Changing a minibinder against a secreted Methylovorus protein

The binder covers a patch of strands and adjoining loops on a secreted protein from Methylovorus, a surface that mixes charged, polar and aromatic side chains. It is a 73-residue minibinder that meets this patch with two helices and the loop between them.

Target sequence: MKHSWLSAALIAAFLAPLHSQADNSSTAAVQLIEVEDADCAINDGKLITLTNTQPQSGKVVWVDRWYLDKQTADHTKHVLDVEHPSASLGCSITRAGNQHWTIYSVTDLPG

Starting binder sequence: QNDPNFDYSGLTPEEQDELDAIYYLYNDMRRRGAASPGDEAEQAERRRRLEEWFQQEMAEFRERVRARRAAAA

In silico complex, binder last:
Amino acid sequence: MKHSWLSAALIAAFLAPLHSQADNSSTAAVQLIEVEDADCAINDGKLITLTNTQPQSGKVVWVDRWYLDKQTADHTKHVLDVEHPSASLGCSITRAGNQHWTIYSVTDLPG
Amino acid sequence: QNDPNFDYSGLTPEEQDELDAIYYLYNDMRRRGAASPGDEAEQAERRRRLEEWFQQEMAEFRERVRARRAAAA
């Protein structure tokens, strides 16, 4: 409880100003978006996508998967650019229960 | 890995659902990790973390079942 919020409160991304992670505008370009999906709807869930809304500025994005609010070992990298502006992460609700993702880091793709 | 001393017989439907969820997540994360970009060292680390997570989740599952069985006795 407390250390989980302390980890979120540490908000290492918050406290890492002026890193390659760029300012809020670059981070805001990368979004977790819920999409209606027939397969996910079987369990009343939605498809969670990771989308770069400005794909001309390619991004390297790391995300973490959480199951029933507990962090899993799922820590994946996604390169989001003009060829692949979004990635499907999975259903928000599965037969296994609720899950969600958090953005761990966003950095500009090296030019 | 399975605990050879743990009795998996007689799981309640709810406990079976818990076990199935752990296996579902394990297999889904394994598949997605294998498809995720990374060199050999990154891939090996993903597999090691996943196996550690799986063993921890299974150990915790077994402890929950043991506690419920003890309380019911």

All structures and binding effects here are computed, and none has been tested by experiment. Each mutant is made from, and compared with, the best design so far, called the parent sequence.

1. Binder Arg49, in helix 2, grazes target Ala73 and His75. Is R49E likely to hurt the interaction? Prediction: Yes, it likely does. The mutant cannot be placed reliably on the target. Such light contacts explain little, though an acid here might be repelled by nearby target Asp74.

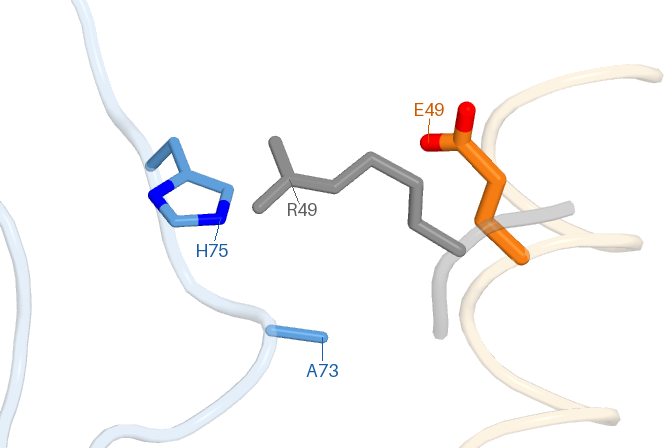
R49E beside target Ala73 and His75, with the old side chain gray, the new one orange and target residues blue. Only one of the repeated predictions is pictured each time, with dashes for its possible hydrogen bonds; a bond that most other predictions lack is treated as absent in the text.

2. Binder Leu25, in helix 1, rests on target Tyr67, while Glu60, in helix 2, forms a salt bridge with target Lys70. What do L25V and E60K do to the interaction? Prediction: They loosen it greatly. No dependable binding mode emerges. Setting lysine against lysine is a plausible cause, but the two changes are not tested separately.

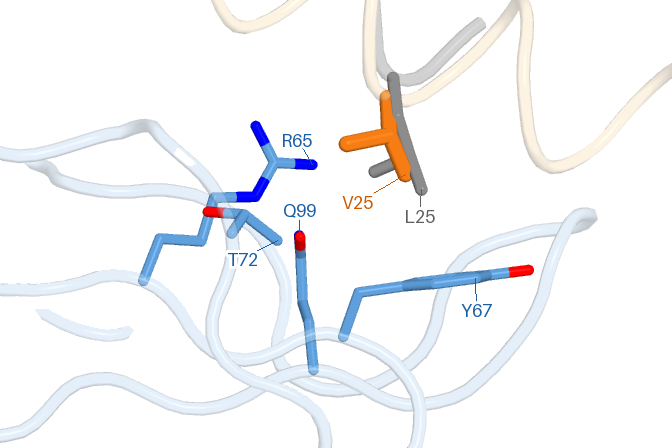
L25V with target Arg65, Tyr67, Thr72 and Gln99.

3. Binder Asp28, in helix 1, pairs with the positive charge of target Arg65. Could D28E give the binder a tighter hold? Prediction: No, a looser hold. The binder's placement becomes uncertain. Since the charge is unchanged, glutamate's extra length may fit poorly among its present neighbors.

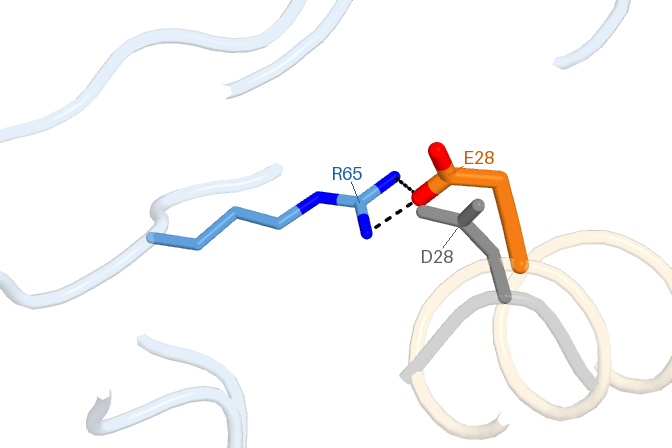
D28E with target Arg65.

4. Binder Arg32, in helix 1, hydrogen-bonds to the backbone of target Leu89 and lies near target Arg65. Binder Arg46, in helix 2, brushes target Trp62, His75 and Lys77. Are R32D and R46N likely to hurt the interaction? Prediction: No, they should actually help, and both enter the parent sequence. Asp32 forms a salt bridge with target Arg65, despite lying near target Asp74, and Asn46 lightly touches target His75. Binder Met29 and Glu42 gain packing against target Arg65 and Trp62, respectively. Turning repulsion into attraction probably helps, though R46N may share the credit.

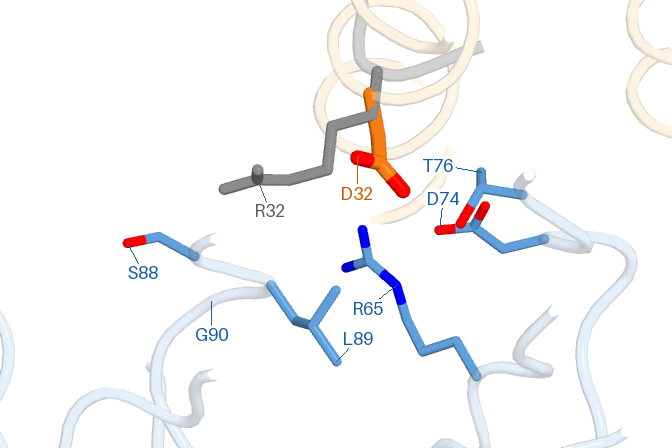
R32D with target Arg65, Asp74, Thr76 and Leu89.

5. Binder Asp32 now pairs with target Arg65, and binder Arg49 lies against target His75. What do D32W and R49Q do to the interaction? Prediction: They loosen it sharply. The model finds no convincing complex. Tryptophan puts a bulky, uncharged ring in a polar spot and glutamine shortens the side chain at 49, so either could be responsible.

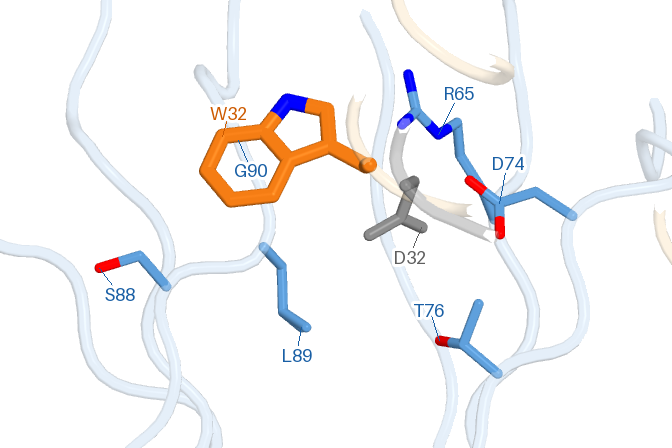
D32W with target Arg65, Asp74, Thr76 and Leu89.

6. In the binder's helix 2, Arg49 leans on target His75 and Glu57 forms a salt bridge with target Lys70. Could R49L with E57R tighten the hold? Prediction: No, a far looser hold. How the mutant would sit is unclear. Arginine at 57 probably repels the target lysine, and leucine may be a poor substitute against the histidine.

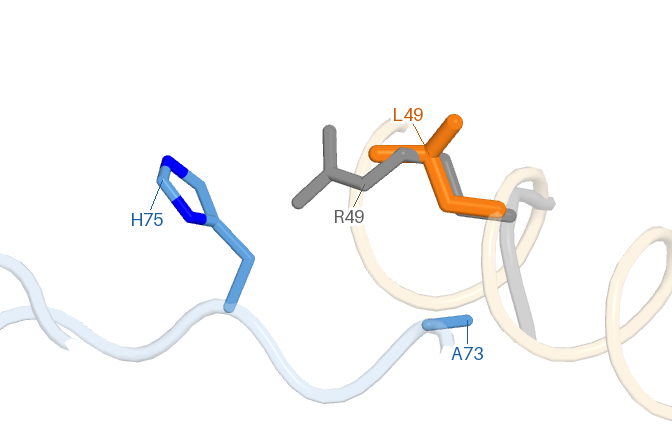
R49L laid onto the parent sequence's pose, with target Ala73 and His75.

7. Binder Ala21, in helix 1, sits against target Ala96. Ser36, in the binder's loop, contacts target Thr76 and hydrogen-bonds to the backbone of target Lys77. Are A21Q and S36T likely to hurt the interaction? Prediction: Yes, badly. The binder has no well-defined position. Both changes add bulk, which suggests crowding at one site or both.

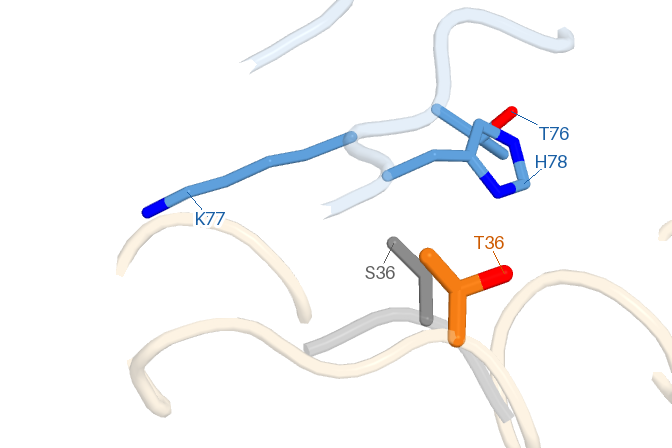
S36T with target Thr76, Lys77 and His78.

8. Binder Asp28 and Glu57 form salt bridges with target Arg65 and Lys70, respectively. What do D28E and E57D do to the interaction? Prediction: They loosen it. Glu28 only skims target Arg65, and Asp57 makes no lasting contact. Both charges are preserved, so geometry is the likely issue: aspartate may be too short to reach target Lys70.

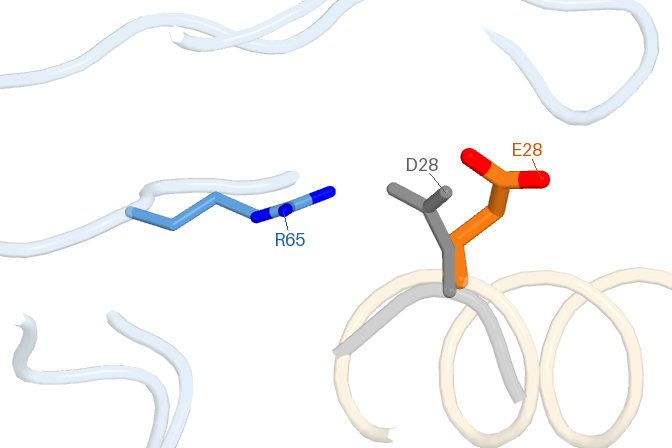
D28E beside target Arg65.

9. Binder Glu42, in helix 2, lies against target Trp62 and pairs with target Lys77, while binder Glu57 pairs with target Lys70. Could E42L with E57D give a tighter hold? Prediction: No, a much looser one. No trustworthy arrangement appears. Leucine cannot form a salt bridge and aspartate has less reach, so helix 2 may lose its grip on both target lysines.

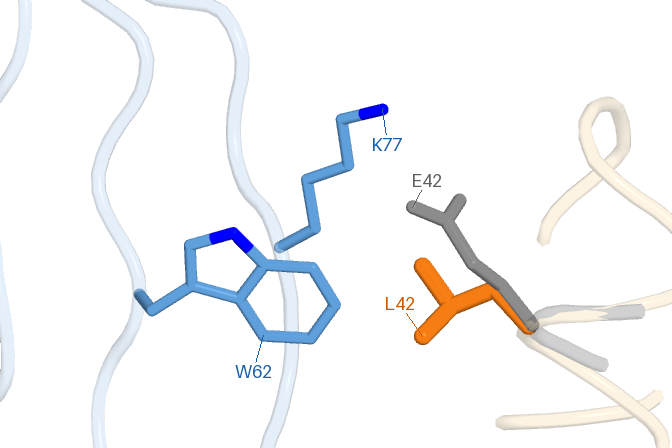
E42L laid onto the parent sequence's pose, with target Trp62 and Lys77.

10. Binder Glu42 offers packing to target Trp62 and a negative charge to target Lys77. Is E42M alone likely to hurt the interaction? Prediction: Yes, severely. The model cannot settle on a complex. Methionine is flexible and could in principle lie against tryptophan, so the missing charge is the likely reason.

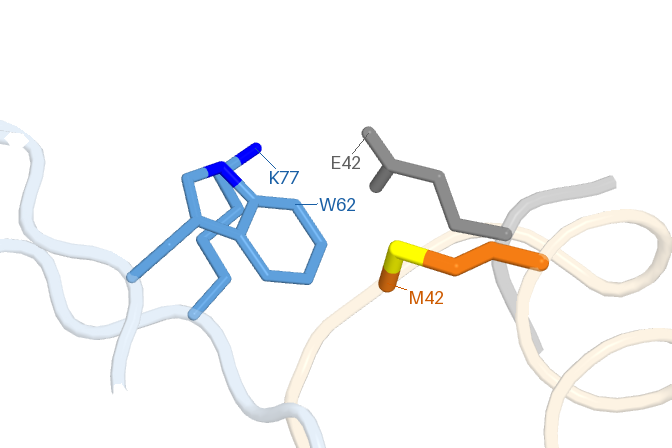
E42M with target Trp62 and Lys77.

11. Binder Ser36 meets target Thr76 and the backbone of target Lys77, and binder Arg49 rests on target His75. What do S36K and R49F do to the interaction? Prediction: They loosen it greatly. The bound position is left unresolved. A long lysine may not fit where serine approaches the strand, and a rigid ring may not reproduce arginine's packing.

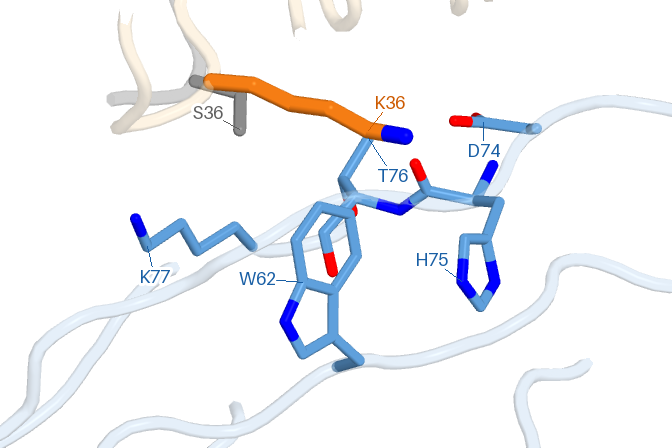
S36K laid onto the parent sequence's pose, with target Trp62 and Asp74 through Lys77.

12. Binder Ser36 bonds to the backbone of target Lys77, while binder Glu42 pairs with that lysine's side chain and touches target Trp62. Could S36E with E42W tighten the hold? Prediction: No, a far looser hold. No credible docking results. An acid at 36 apparently cannot replace the one lost at 42, and either larger side chain may crowd the site.

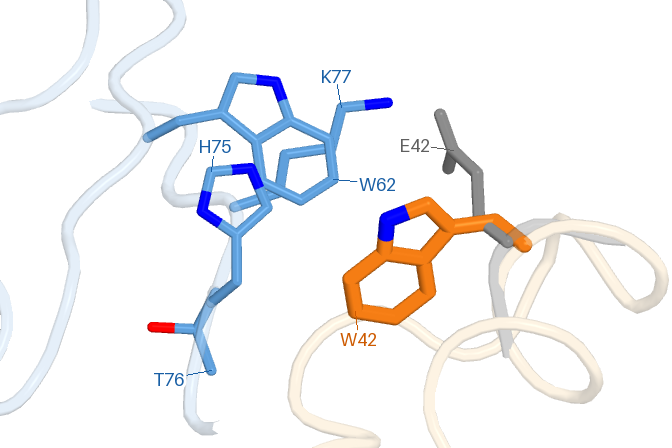
E42W laid onto the parent sequence's pose, with target Trp62, His75, Thr76 and Lys77.

13. Binder Asp32 pairs with target Arg65 but sits near the like charge of target Asp74. Is D32N likely to hurt the interaction? Prediction: No, it probably stays about the same, and the parent sequence keeps Asp32. Asn32 makes only glancing contact with target Arg65, Asp74, Thr76 and Leu89. Lost attraction and relieved repulsion may cancel, which suggests that removing arginine mattered more in mutant 4 than adding an acid.

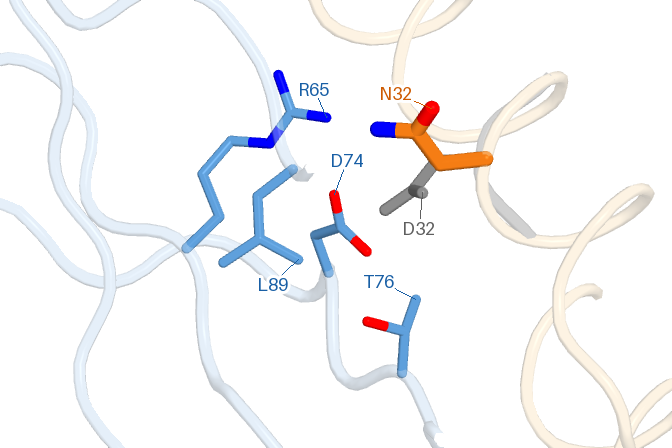
D32N with target Arg65, Asp74, Thr76 and Leu89.

14. Binder Leu25 lies against target Tyr67. What does L25T do to the interaction? Prediction: Nothing notable; the interaction holds, and Leu25 stays in the parent sequence. Thr25 still meets the target tyrosine, so a smaller branched side chain seems sufficient. Because threonine resembles valine in shape, E60K becomes the likelier culprit in mutant 2.

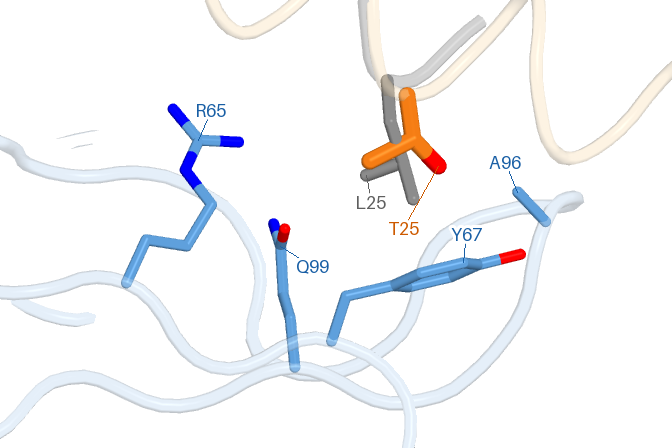
L25T with target Arg65, Tyr67, Ala96 and Gln99.

15. Binder Leu25 touches target Tyr67, and Asp28, a helical turn away, pairs with target Arg65. Could L25I with D28E give a tighter hold? Prediction: Yes, a tighter hold, and both changes join the parent sequence. Ile25 contacts target Tyr67 and Ala96, while Glu28 keeps the salt bridge and adds a hydrogen bond to target Gln99. Binder Asp32 also no longer sits close to target Asp74. Since mutants 3 and 8 also carry D28E and fare worse, its effect seems to depend on its neighbors. Isoleucine may help position it, though L25I is not tested alone.

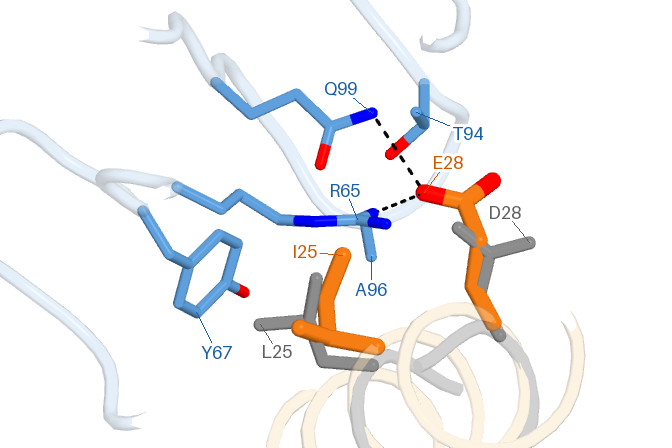
L25I and D28E with target Arg65, Tyr67, Thr94, Ala96 and Gln99.

16. Binder Met29, in helix 1, nestles against target Arg65, Thr72 and Asp74, and binder Asp32 pairs with the same arginine. Are M29Q and D32F likely to hurt the interaction? Prediction: Yes, a great deal. The modeled complex becomes unreliable. Neutral asparagine is tolerated at 32 in mutant 13, so phenylalanine's bulk or the loss of methionine's packing is a likelier cause than charge alone.

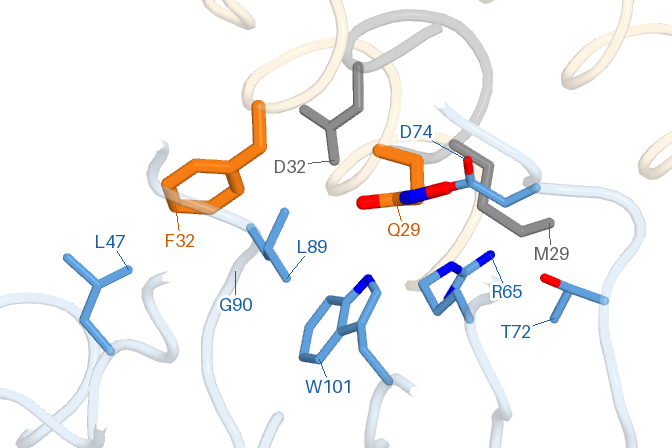
M29Q and D32F with target residues including Arg65, Thr72, Asp74 and Leu89.

17. Binder Gln43, in helix 2, has no persistent contact with the target. What does Q43K do to the interaction? Prediction: It tightens it, and the change is carried into the parent sequence. Lys43 has no persistent contact either, so the contacts do not explain the gain.

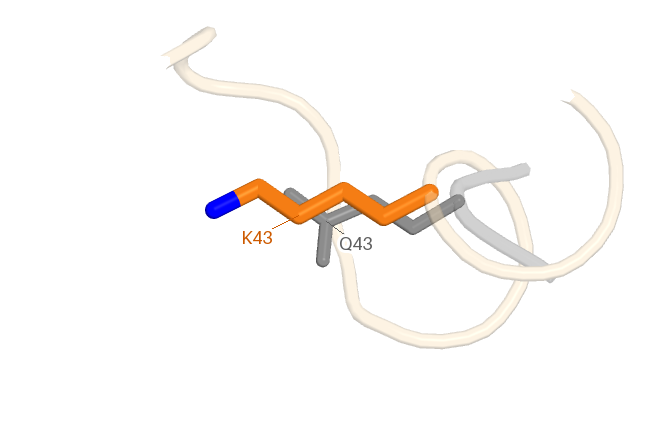
Q43K, with no target residue close enough to be drawn.

18. Binder Ala21 touches target Ala96, and binder Glu42 engages target Trp62 and Lys77. Could A21M with E42F tighten the hold? Prediction: No, a much looser hold. The binder finds no clear seat. Losing the acid at 42 could be enough, judging by mutant 10, and added bulk at 21 may contribute.

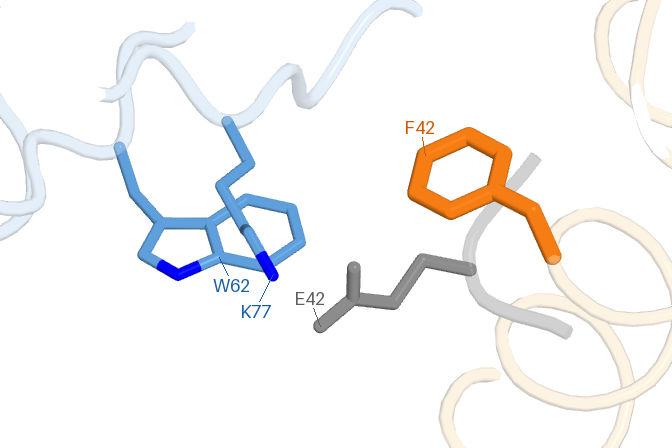
E42F with target Trp62 and Lys77.

19. Binder Ala21, whose side chain is just a methyl group, sits against target Ala96. Is A21Y likely to hurt the interaction? Prediction: Yes, severely. No reliable bound structure emerges. There is probably too little room beside this target loop for a ring, a reading that also fits the mutants carrying glutamine or methionine here.

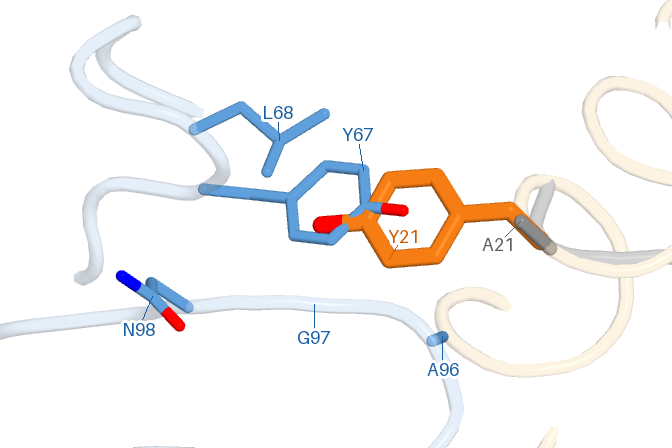
A21Y laid onto the parent sequence's pose, with target Tyr67, Leu68, Ala96, Gly97 and Asn98.

The best design overall is mutant 17, which carries L25I, D28E, R32D, Q43K and R46N. It is predicted to bind far better than the starting design, and its interface is modeled with confidence.

Final binder sequence: QNDPNFDYSGLTPEEQDELDAIYYIYNEMRRDGAASPGDEAEKAENRRRLEEWFQQEMAEFRERVRARRAAAA

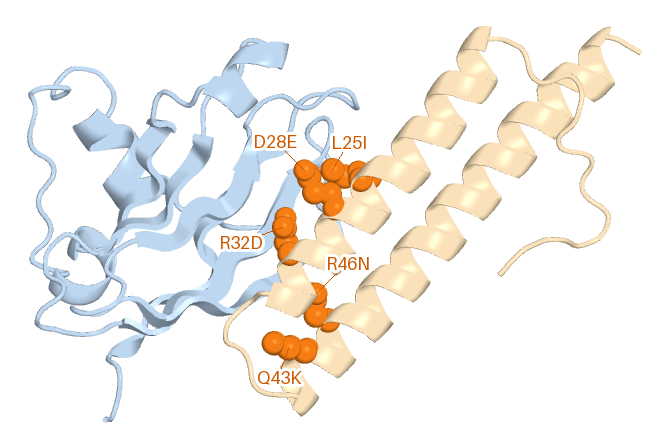
The final complex, with the target pale blue, the binder pale orange and side chains that differ from the start as orange spheres.

The predictions favor a binder that answers this target's positive side chains with well-placed acids. Binder Glu28 and Asp32 face target Arg65, binder Glu42 meets target Lys77 and Trp62, and binder Glu57 reaches target Lys70. Position 32 also accepts asparagine, while glutamate at 28, which bonds to target Gln99, is favored only in the company of Ile25.

Around these charges, the models favor close packing. Helix 1 places a small Ala21 against target Ala96, an aromatic Tyr24 along target Thr94 to Ala96, a branched Ile25 on target Tyr67 and a flexible Met29 against target Arg65, Thr72 and Asp74. The binder's loop rests Pro37 on target Lys77 and His78. In helix 2, Asn46 bonds to the backbone of target His75, Arg49 leans on that histidine, and hydrophobic Leu50 and Trp53 cover target Thr72 to Asp74. Binder Lys43 is favored without an evident contact.

The predictions argue most directly against a large ring at binder position 21, loss of the acid at 42 and an acid at 49. On the weaker evidence of paired changes, they also discourage arginine or aromatic rings at 32, glutamine at 29, larger residues at 36, other replacements for Arg49, a shorter acid at 57, and positive charges at 57 or 60 facing target Lys70.